# Fitting an antibody to a ClpX-type ZB domain

A surface that mixes charges with greasy side chains sets a binder two jobs at once. It has to cover the nonpolar patches, and it has to find a partner for each polar group it takes away from water. This site on a ClpX-type ZB domain-containing protein from a Phycisphaerae bacterium is such a surface, with acidic, basic and aromatic residues spread over loops, strands and short helical stretches.

Target: MHRPGSDPQDMQPTDFLCDFCERPWSERTPFIEGHHGSCICGDCLSLAIVERRGGGTASSGSCTMCLEHREDLRWRSPRRDASICDRCIDQATTVFGKDRSIDWSPPAA

Starting antibody Fv: VH: EVQLVESGGGLVQPGGSLRLSCAASGFTFSFAAMHWVRQAPGKGLEWVGAISPYDGATNYADSVKGRFTISADTSKNTAYLQMNSLRAEDTAVYYCARVSGGSSFGPFSYWGQGTLVTVSS VL: DIQMTQSPSSLSASVGDRVTITCRASQVIDDYLAWYQQKPGKAPKLLIYAADRLQSGVPSRFSGSGSGTDFTLTISSLQPEDFATYYCQQQRVNSWTFGQGTKVEIK

Co-folded model of the target and the binder:
């Protein structure tokens, strides 16, 4: 999401916030951007992966990252009104895992 | 493996136009920003512009604004640099570069080998 | 725009020497600073990001330090393959400014 008070005609790197924890973008924490300026940081992605192993939460709402409506299990942020579907978790994990320039690994099983 | 290959460089007269391509492989193209960086012979690196993932937002250096246009075709995993009203000072090797997957911002982790543009009478 | 100034513009050193290159930003950029190596006829290669983090596959003799406006790239023991030009780059604002470069020559 965009930081409140950011200039949409002159977006700066730190004007992008994680939709799941509100952390601003930084080079020390990898981000994945989704539709309509949505973002998930590596720490929130790790938490989503761990908590998904426990079953997730059924939802009929839209995924924050892809905006699709499906009756599937979601991970909901404990800190914001944001959720991420299994497909987006898998895509984000694949993007980070295949990119050697990203300092992130999936949590151990 | 992430790989970037530039093409379309060549000799062009002042006032002319040229389109460069940057073909990408080994990642999902629409998830990370693509940048163009140029280097005049014997000179340093100069950022030219970028296109952001998903929304296609573009940003340009002042030296090229209004003359250059960046676009992308996600179905071909290719970014383009359309250069119009070319000047002698635009003579350079043009690199495409990509940030780490998934973000509009970050270090330029991947670079192509460059394509030479020469603007001369 | 943020101006990035490197020092020195060039240097010569022997294999095994410790080499230090500095980069100064015209305004505070926190730790949003990258270092690149470029060998003649080759594309630049990312060495350091976030001022002090080593990119994967980069030898441990390279290190970065600094925050705010003053940054340093150090090569602890110069090797023959380190003959190159080094660039810093700010990543705090969307102009992505590079320093002018530092050429390192090896005897």
């Amino acid at each position: 999401m965009h930081r409140p008070g950011s200039d949409p005609q002159d977006m700066q790197p730190t004007d992008f916030l994680c939709d799941f924890c509100e952390r601003p973008w930084s080079e020390r924490t990898p981000f994945i951007e989704g539709h309509h300026g949505s973002c998930i940081c590596g720490d929130c992605l790790s938490l989503a992966i761990v908590e998904r192993r426990g079953g997730g939460t059924a939802s009929s709402g839209s995924c924050t990252m892809c905006l699709e409506h499906r009756e599937d299990l979601r991970w909901r942020s404990p800190r914001r009104d944001a959720s991420i579907c299994d497909r987006c978790i898998d895509q984000a994990t694949t993007v980070f895992g295949k990119d050697r320039s990203i300092d992130w690994s999936p949590p151990a099983a | 493996e992430v790989q970037l290959v530039e093409s379309g460089g060549g000799l062009v007269q002042p006032g002319g136009s040229l389109r460069l391509s940057c073909a990408a492989s080994g990642f999902t193209f629409s998830f990370a920003a693509m940048h163009w960086v140029r280097q005049a012979p014997g000179k340093g690196l100069e950022w030219v512009g970028a296109i952001s993932p998903y929304d296609g937002a573009t940003n340009y250096a002042d030296s090229v604004k209004g003359r250059f246009t960046i676009s992308a075709d996600t179905s071909k995993n290719t970014a383009y640099l359309q250069m119009n009203s070319l000047r002698a000072e635009d003579t350079a090797v043009y690199y495409c570069a990509r940030v780490s997957g998934g973000s509009s911002f970050g270090p330029f982790s991947y670079w192509g080998q460059g394509t030479l543009v020469t603007v001369s009478s | 725009d943020i101006q990035m100034t490197q020092s020195p513009s060039s240097l010569s050193a022997s294999v095994g020497d410790r080499v230090t290159i500095t980069c100064r930003a015209s305004q505070v950029i926190d730790d949003y600073l990258a270092w690149y190596q470029q060998k003649p006829g080759k594309a630049p290669k990312l060495l350091i990001y976030a001022a002090d983090r080593l990119q994967s596959g980069v030898p441990s003799r390279f290190s970065g330090s600094g925050s705010g406006t003053d940054f340093t790239l150090t090569i602890s023991s110069l090797q023959p393959e380190d003959f190159a030009t080094y660039y810093c780059q700010q990543q705090r604002v969307n102009s992505w400014t590079f320093g002018q470069g530092t050429k390192v020559e090896i005897k």

All structures and binding effects here come from computation, not experiment. Numbering runs sequentially along each chain rather than by an antibody scheme. Antibody residues carry VH or VL, and all others belong to the target. Each variant is built on and compared with the running best, initially the starting design.

## VH Y110→F

VH Y110, in CDR-H3, rests against D99 and S101 and hydrogen bonds to D99. With phenylalanine, predicted binding is reduced. The ring still touches both residues, but the hydrogen bond is gone, suggesting that the hydroxyl matters beside this carboxylate.

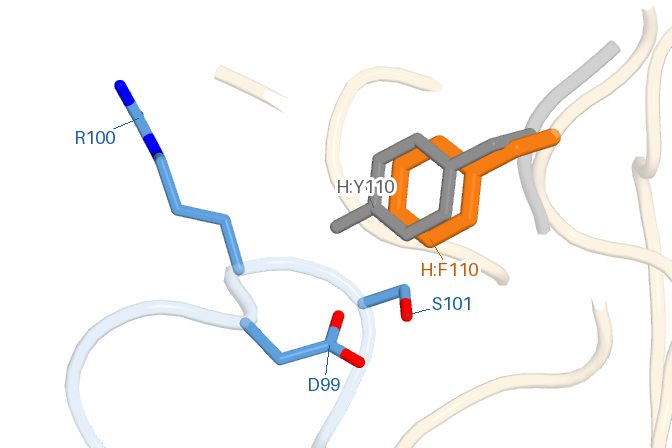
VH Y110→F near target D99, R100 and S101, with the old side chain in gray, the new one in orange and target residues in blue. These views use one predicted model apiece and draw its polar contacts as dashes; some don't hold up in repeat predictions, and the text doesn't count them.

## VH S100→K / VH P107→L / VL D31→L

VH S100 hydrogen bonds to S101 and touches I102, VH P107 lies against E27, and VL D31 forms a salt bridge with R28. Replacing all three is predicted to destabilize the complex severely. No reliable binding arrangement emerges, so no single change can be blamed.

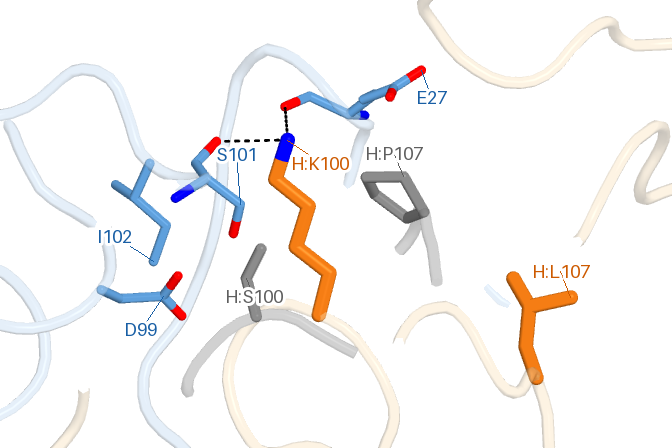
VH S100→K / VH P107→L with target E27, D99, S101 and I102.

## VL Q91→R

VL Q91, in CDR-L3, sits against E27. Arginine here is expected to enhance affinity greatly, and the variant becomes the running best. It keeps the contact and adds a salt bridge. Giving the carboxylate a positive partner probably outweighs the contacts lost by VH S103 and VL Y32.

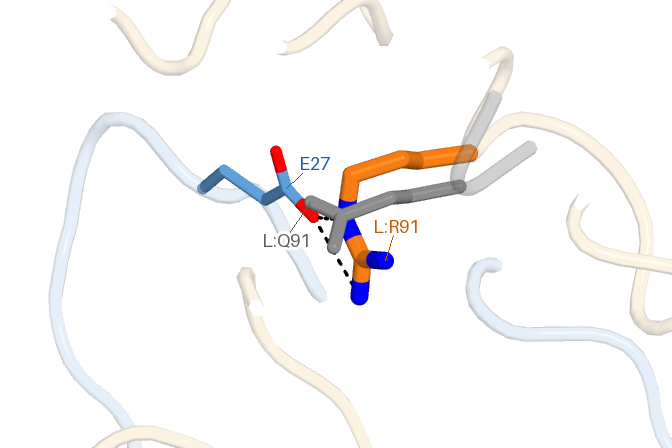
VL Q91→R beside target E27.

## VH G101→R

VH G101 hydrogen bonds to D99 through its backbone. The predicted effect of arginine is strongly negative. The backbone bond survives, but no salt bridge forms, and VH Y110 loses its packing against D99 and S101. A long side chain may disturb how CDR-H3 sits.

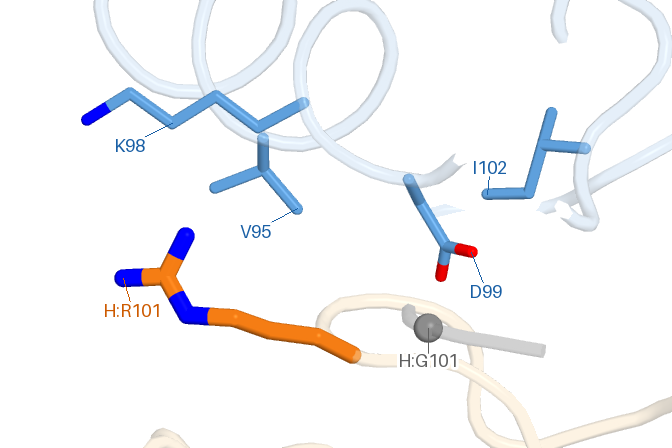
VH G101→R with target V95, K98, D99 and I102.

## VH G102→K / VL D52→N / VL R91→L

VH G102 makes a backbone-to-backbone hydrogen bond with E33, while VL D52 and VL R91 form salt bridges with R28 and E27. Together, these changes are expected to hurt badly, and the antibody's placement becomes uncertain. Removing two charge pairs is a plausible cause, though the lysine could also contribute.

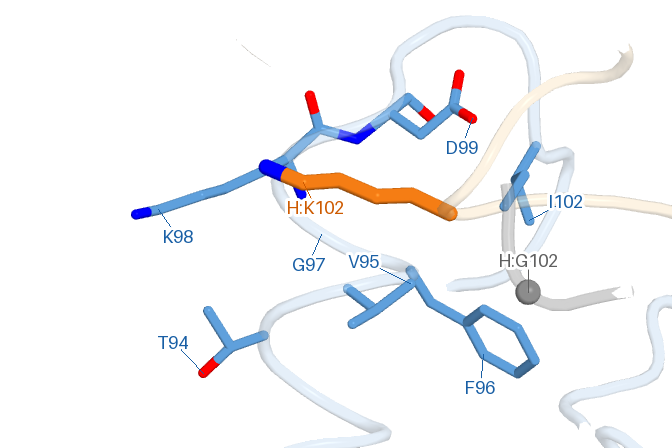
VH G102→K, laid onto the earlier design's pose, with target T94 through D99 and I102.

## VL Y49→W

VL Y49 is a framework residue that only grazes E27 and D103. With tryptophan, predicted binding is sharply reduced. The larger ring reaches D103, but VH Y110 loses its packing and VL Y32 loses a hydrogen bond to the W25 backbone. The extra bulk seems to unsettle the surrounding interface.

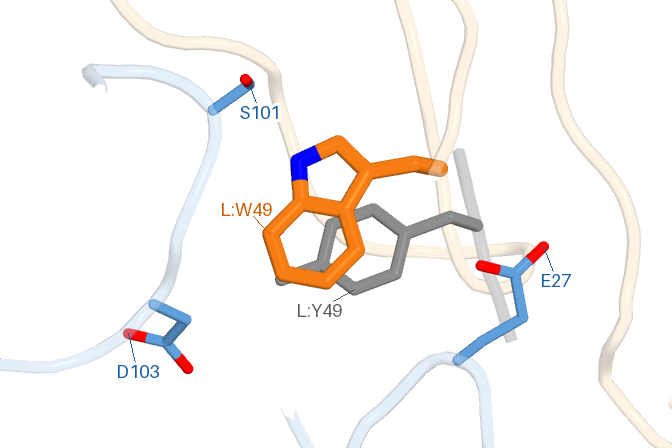
VL Y49→W with target E27, S101 and D103.

## VH S103→H

VH S103 lies against E33. Histidine is predicted to destabilize the complex. It touches F16, W25 and F31 as well as E33, while VH Y110 slips from S101 and VL Y32 loses its bond to W25. Reaching more of the target apparently comes at a cost to the fit elsewhere.

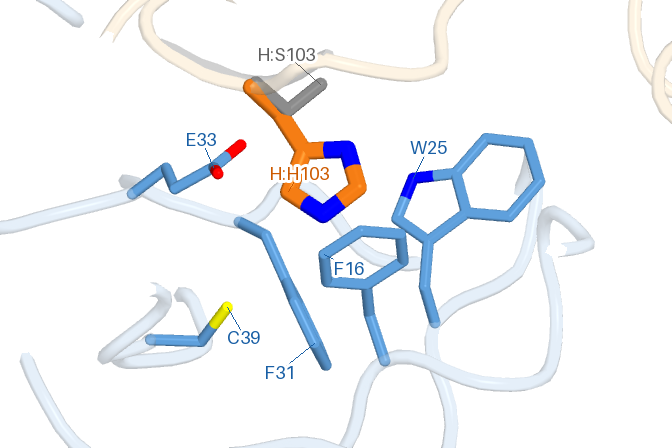
VH S103→H among target F16, W25, F31, E33 and C39.

## VH G101→I

This change puts a branched side chain on the glycine whose backbone bonds to D99. It is expected to reduce affinity substantially. Isoleucine keeps that bond and reaches V95, but VL Y32 and VL N94 each lose a contact. With charged and nonpolar replacements both faring poorly, the loop may need glycine's small size or backbone freedom.

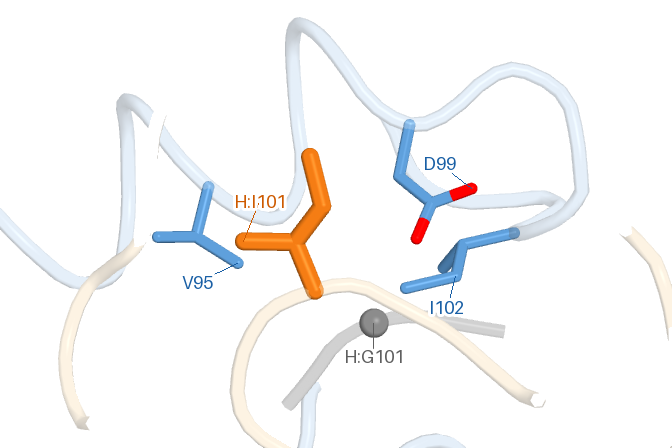
VH G101→I with target V95, D99 and I102.

## VH Y54→R / VH G102→A / VL Y32→F

VH Y54 touches E33, and VH G102 pairs with the E33 backbone. VL Y32 lies against T14 and W25 and hydrogen bonds to the W25 backbone. The predicted effect of the three changes is positive, making this the running best.

The arginine contacts G34, and the alanine preserves the backbone pairing. The phenylalanine gives up the hydrogen bond but spreads across T14, W25, S26 and E27. That broader contact may contribute, but the credit belongs to the set.

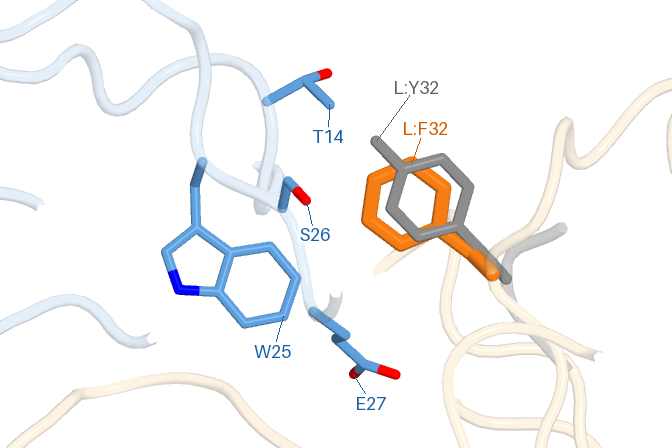
VL Y32→F with target T14, W25, S26 and E27.

## VH S103→A

In the running best, VH S103 hydrogen bonds to E33. Alanine leaves predicted binding essentially unchanged, so serine stays. The methyl group only brushes F31 and E33. Taken with the histidine variant, this suggests that small size matters more here than the hydroxyl.

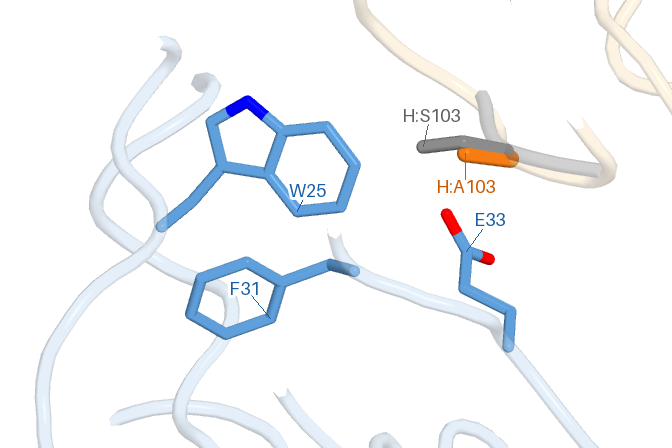
VH S103→A with target W25, F31 and E33.

## VH P107→G

VH P107 rests against E27. Glycine is expected to hurt severely, leaving no dependable model of the complex. Proline restricts the backbone while glycine frees it, so the ring may be holding CDR-H3 in shape.

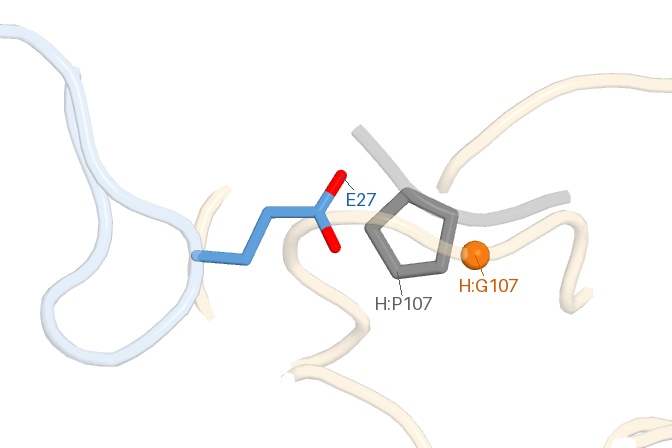
VH P107→G, laid onto the earlier design's pose, beside target E27.

## VH R98→Y / VH P107→I / VL A50→Y

VH R98 has only a glancing contact with D99, and VH P107 touches E27. VL A50 nestles against E27 and R28, with a backbone hydrogen bond to R28. The combination is predicted to destabilize the complex greatly, and its geometry cannot be trusted. Every variant lacking the proline has fared this way, although crowding by the tyrosines could also be responsible.

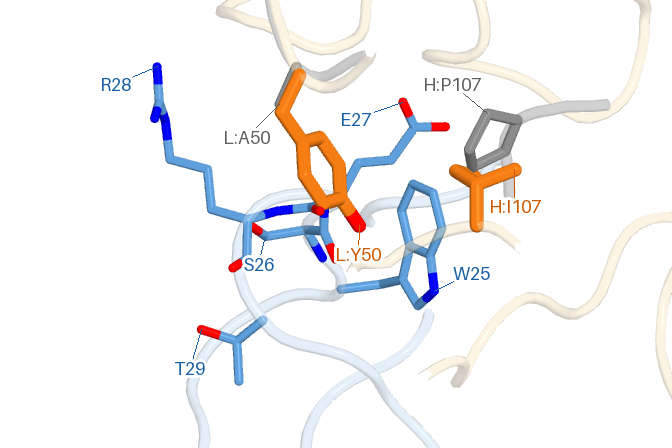
VL A50→Y / VH P107→I, laid onto the earlier design's pose, with target W25 through T29.

## VL D31→S

VL D31, in CDR-L1, pairs its charge with R28. Serine is expected to reduce affinity. It still hydrogen bonds to R28, but a neutral hydroxyl appears to be a poorer partner for arginine than a carboxylate.

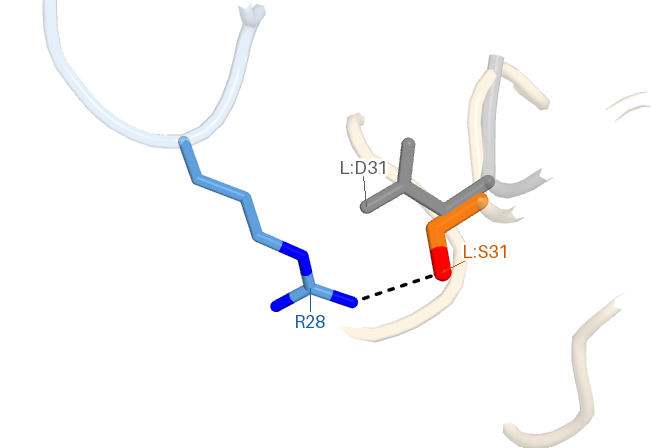
VL D31→S beside target R28.

## VH F105→V

VH F105 covers Q12, P13, F16 and W25. With valine, predicted binding is improved, and the variant becomes the running best. Valine retains P13, F16 and W25, while VH S103 gains F31, VH S104 gains F16 and VH T28 reaches K98. Some contacts with E27 and R28 are lost. A smaller nonpolar group may let the neighboring residues settle closer to the aromatic patch.

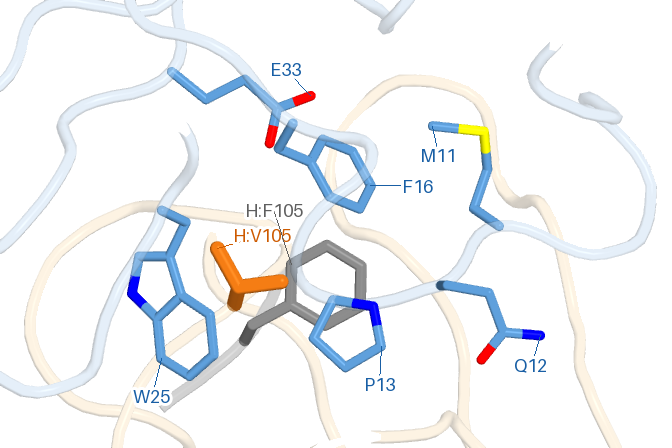
VH F105→V with target M11, Q12, P13, F16, W25 and E33.

## VH V105→K

VH V105 sits on P13, F16 and W25. The predicted effect of lysine is strongly negative. It forms a salt bridge with E33 and still touches F16 and W25, but it leaves P13, and VH R54 lets go of G34. The new ion pair probably cannot repay the cost of placing a charge against a nonpolar patch.

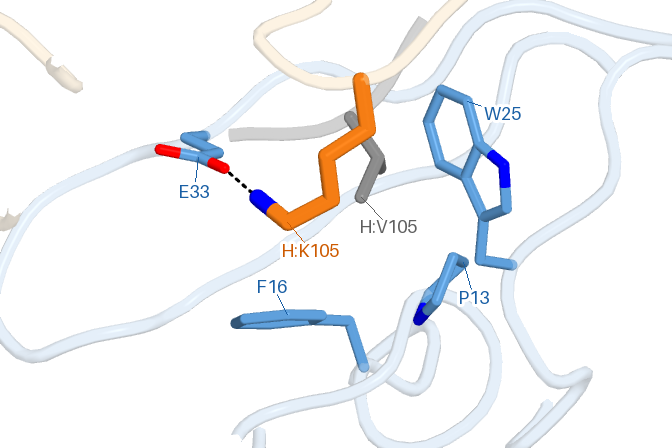
VH V105→K with target P13, F16, W25 and E33.

## VL V93→L

VL V93 makes only faint contact with Q12 and P13. Leucine is expected neither to help nor to hurt, so valine stays. The longer side chain is just as peripheral, which would explain the indifference.

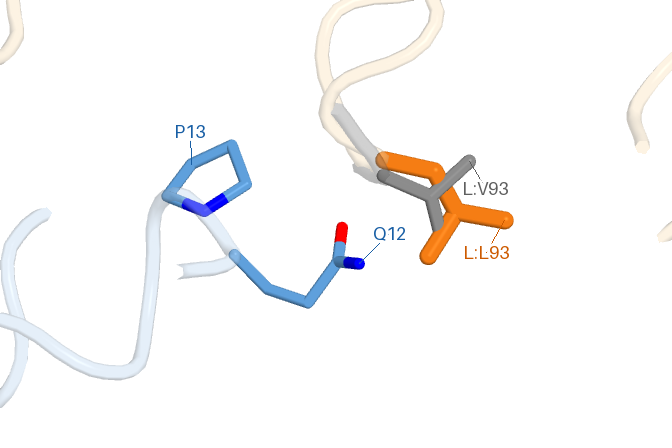
VL V93→L near target Q12 and P13.

## What this target wants

The best design carries VH Y54→R / VH G102→A / VH F105→V / VL Y32→F / VL Q91→R. Its modelled interface is well defined, and its predicted binding is greatly improved over the start.

Final Fv: VH: EVQLVESGGGLVQPGGSLRLSCAASGFTFSFAAMHWVRQAPGKGLEWVGAISPRDGATNYADSVKGRFTISADTSKNTAYLQMNSLRAEDTAVYYCARVSGASSVGPFSYWGQGTLVTVSS VL: DIQMTQSPSSLSASVGDRVTITCRASQVIDDFLAWYQQKPGKAPKLLIYAADRLQSGVPSRFSGSGSGTDFTLTISSLQPEDFATYYCQQRRVNSWTFGQGTKVEIK

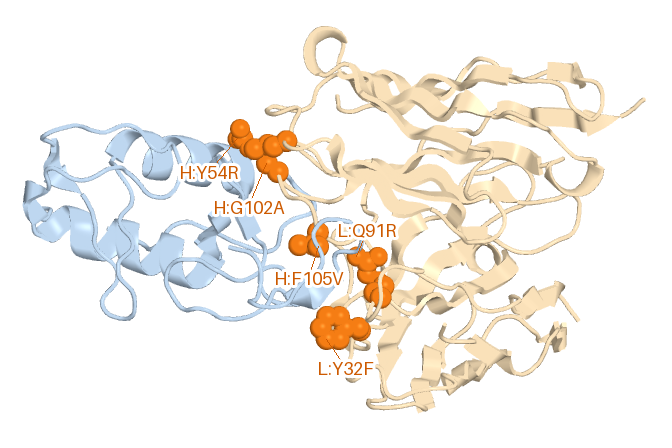
The whole final complex, with the target in pale blue, the antibody in pale orange and the side chains that differ from the start as orange spheres.

The predictions favor complementary charges at the target's E27–R28 pair: arginine at VL 91 for E27, and aspartate at VL 31 for R28. VL D52 also pairs with R28, though it is never changed alone. On the patch formed by P13, F16 and W25, they favor a compact nonpolar side chain at VH 105. Beside D99, they favor the hydroxyl-bearing tyrosine at VH 110.

CDR-H3 also holds D99 and E33 through its backbone, and it appears to do best with glycine at VH 101, a small residue at VH 103 and proline at VH 107. VH R54, VH A102 and VL F32 are supported only as a group.

The predictions argue against added bulk at VH 101, VH 103 and VL 49, against lysine at VH 105, and against neutralizing VL D31. On this surface, a new contact seems to pay only when the surrounding interface can accommodate it.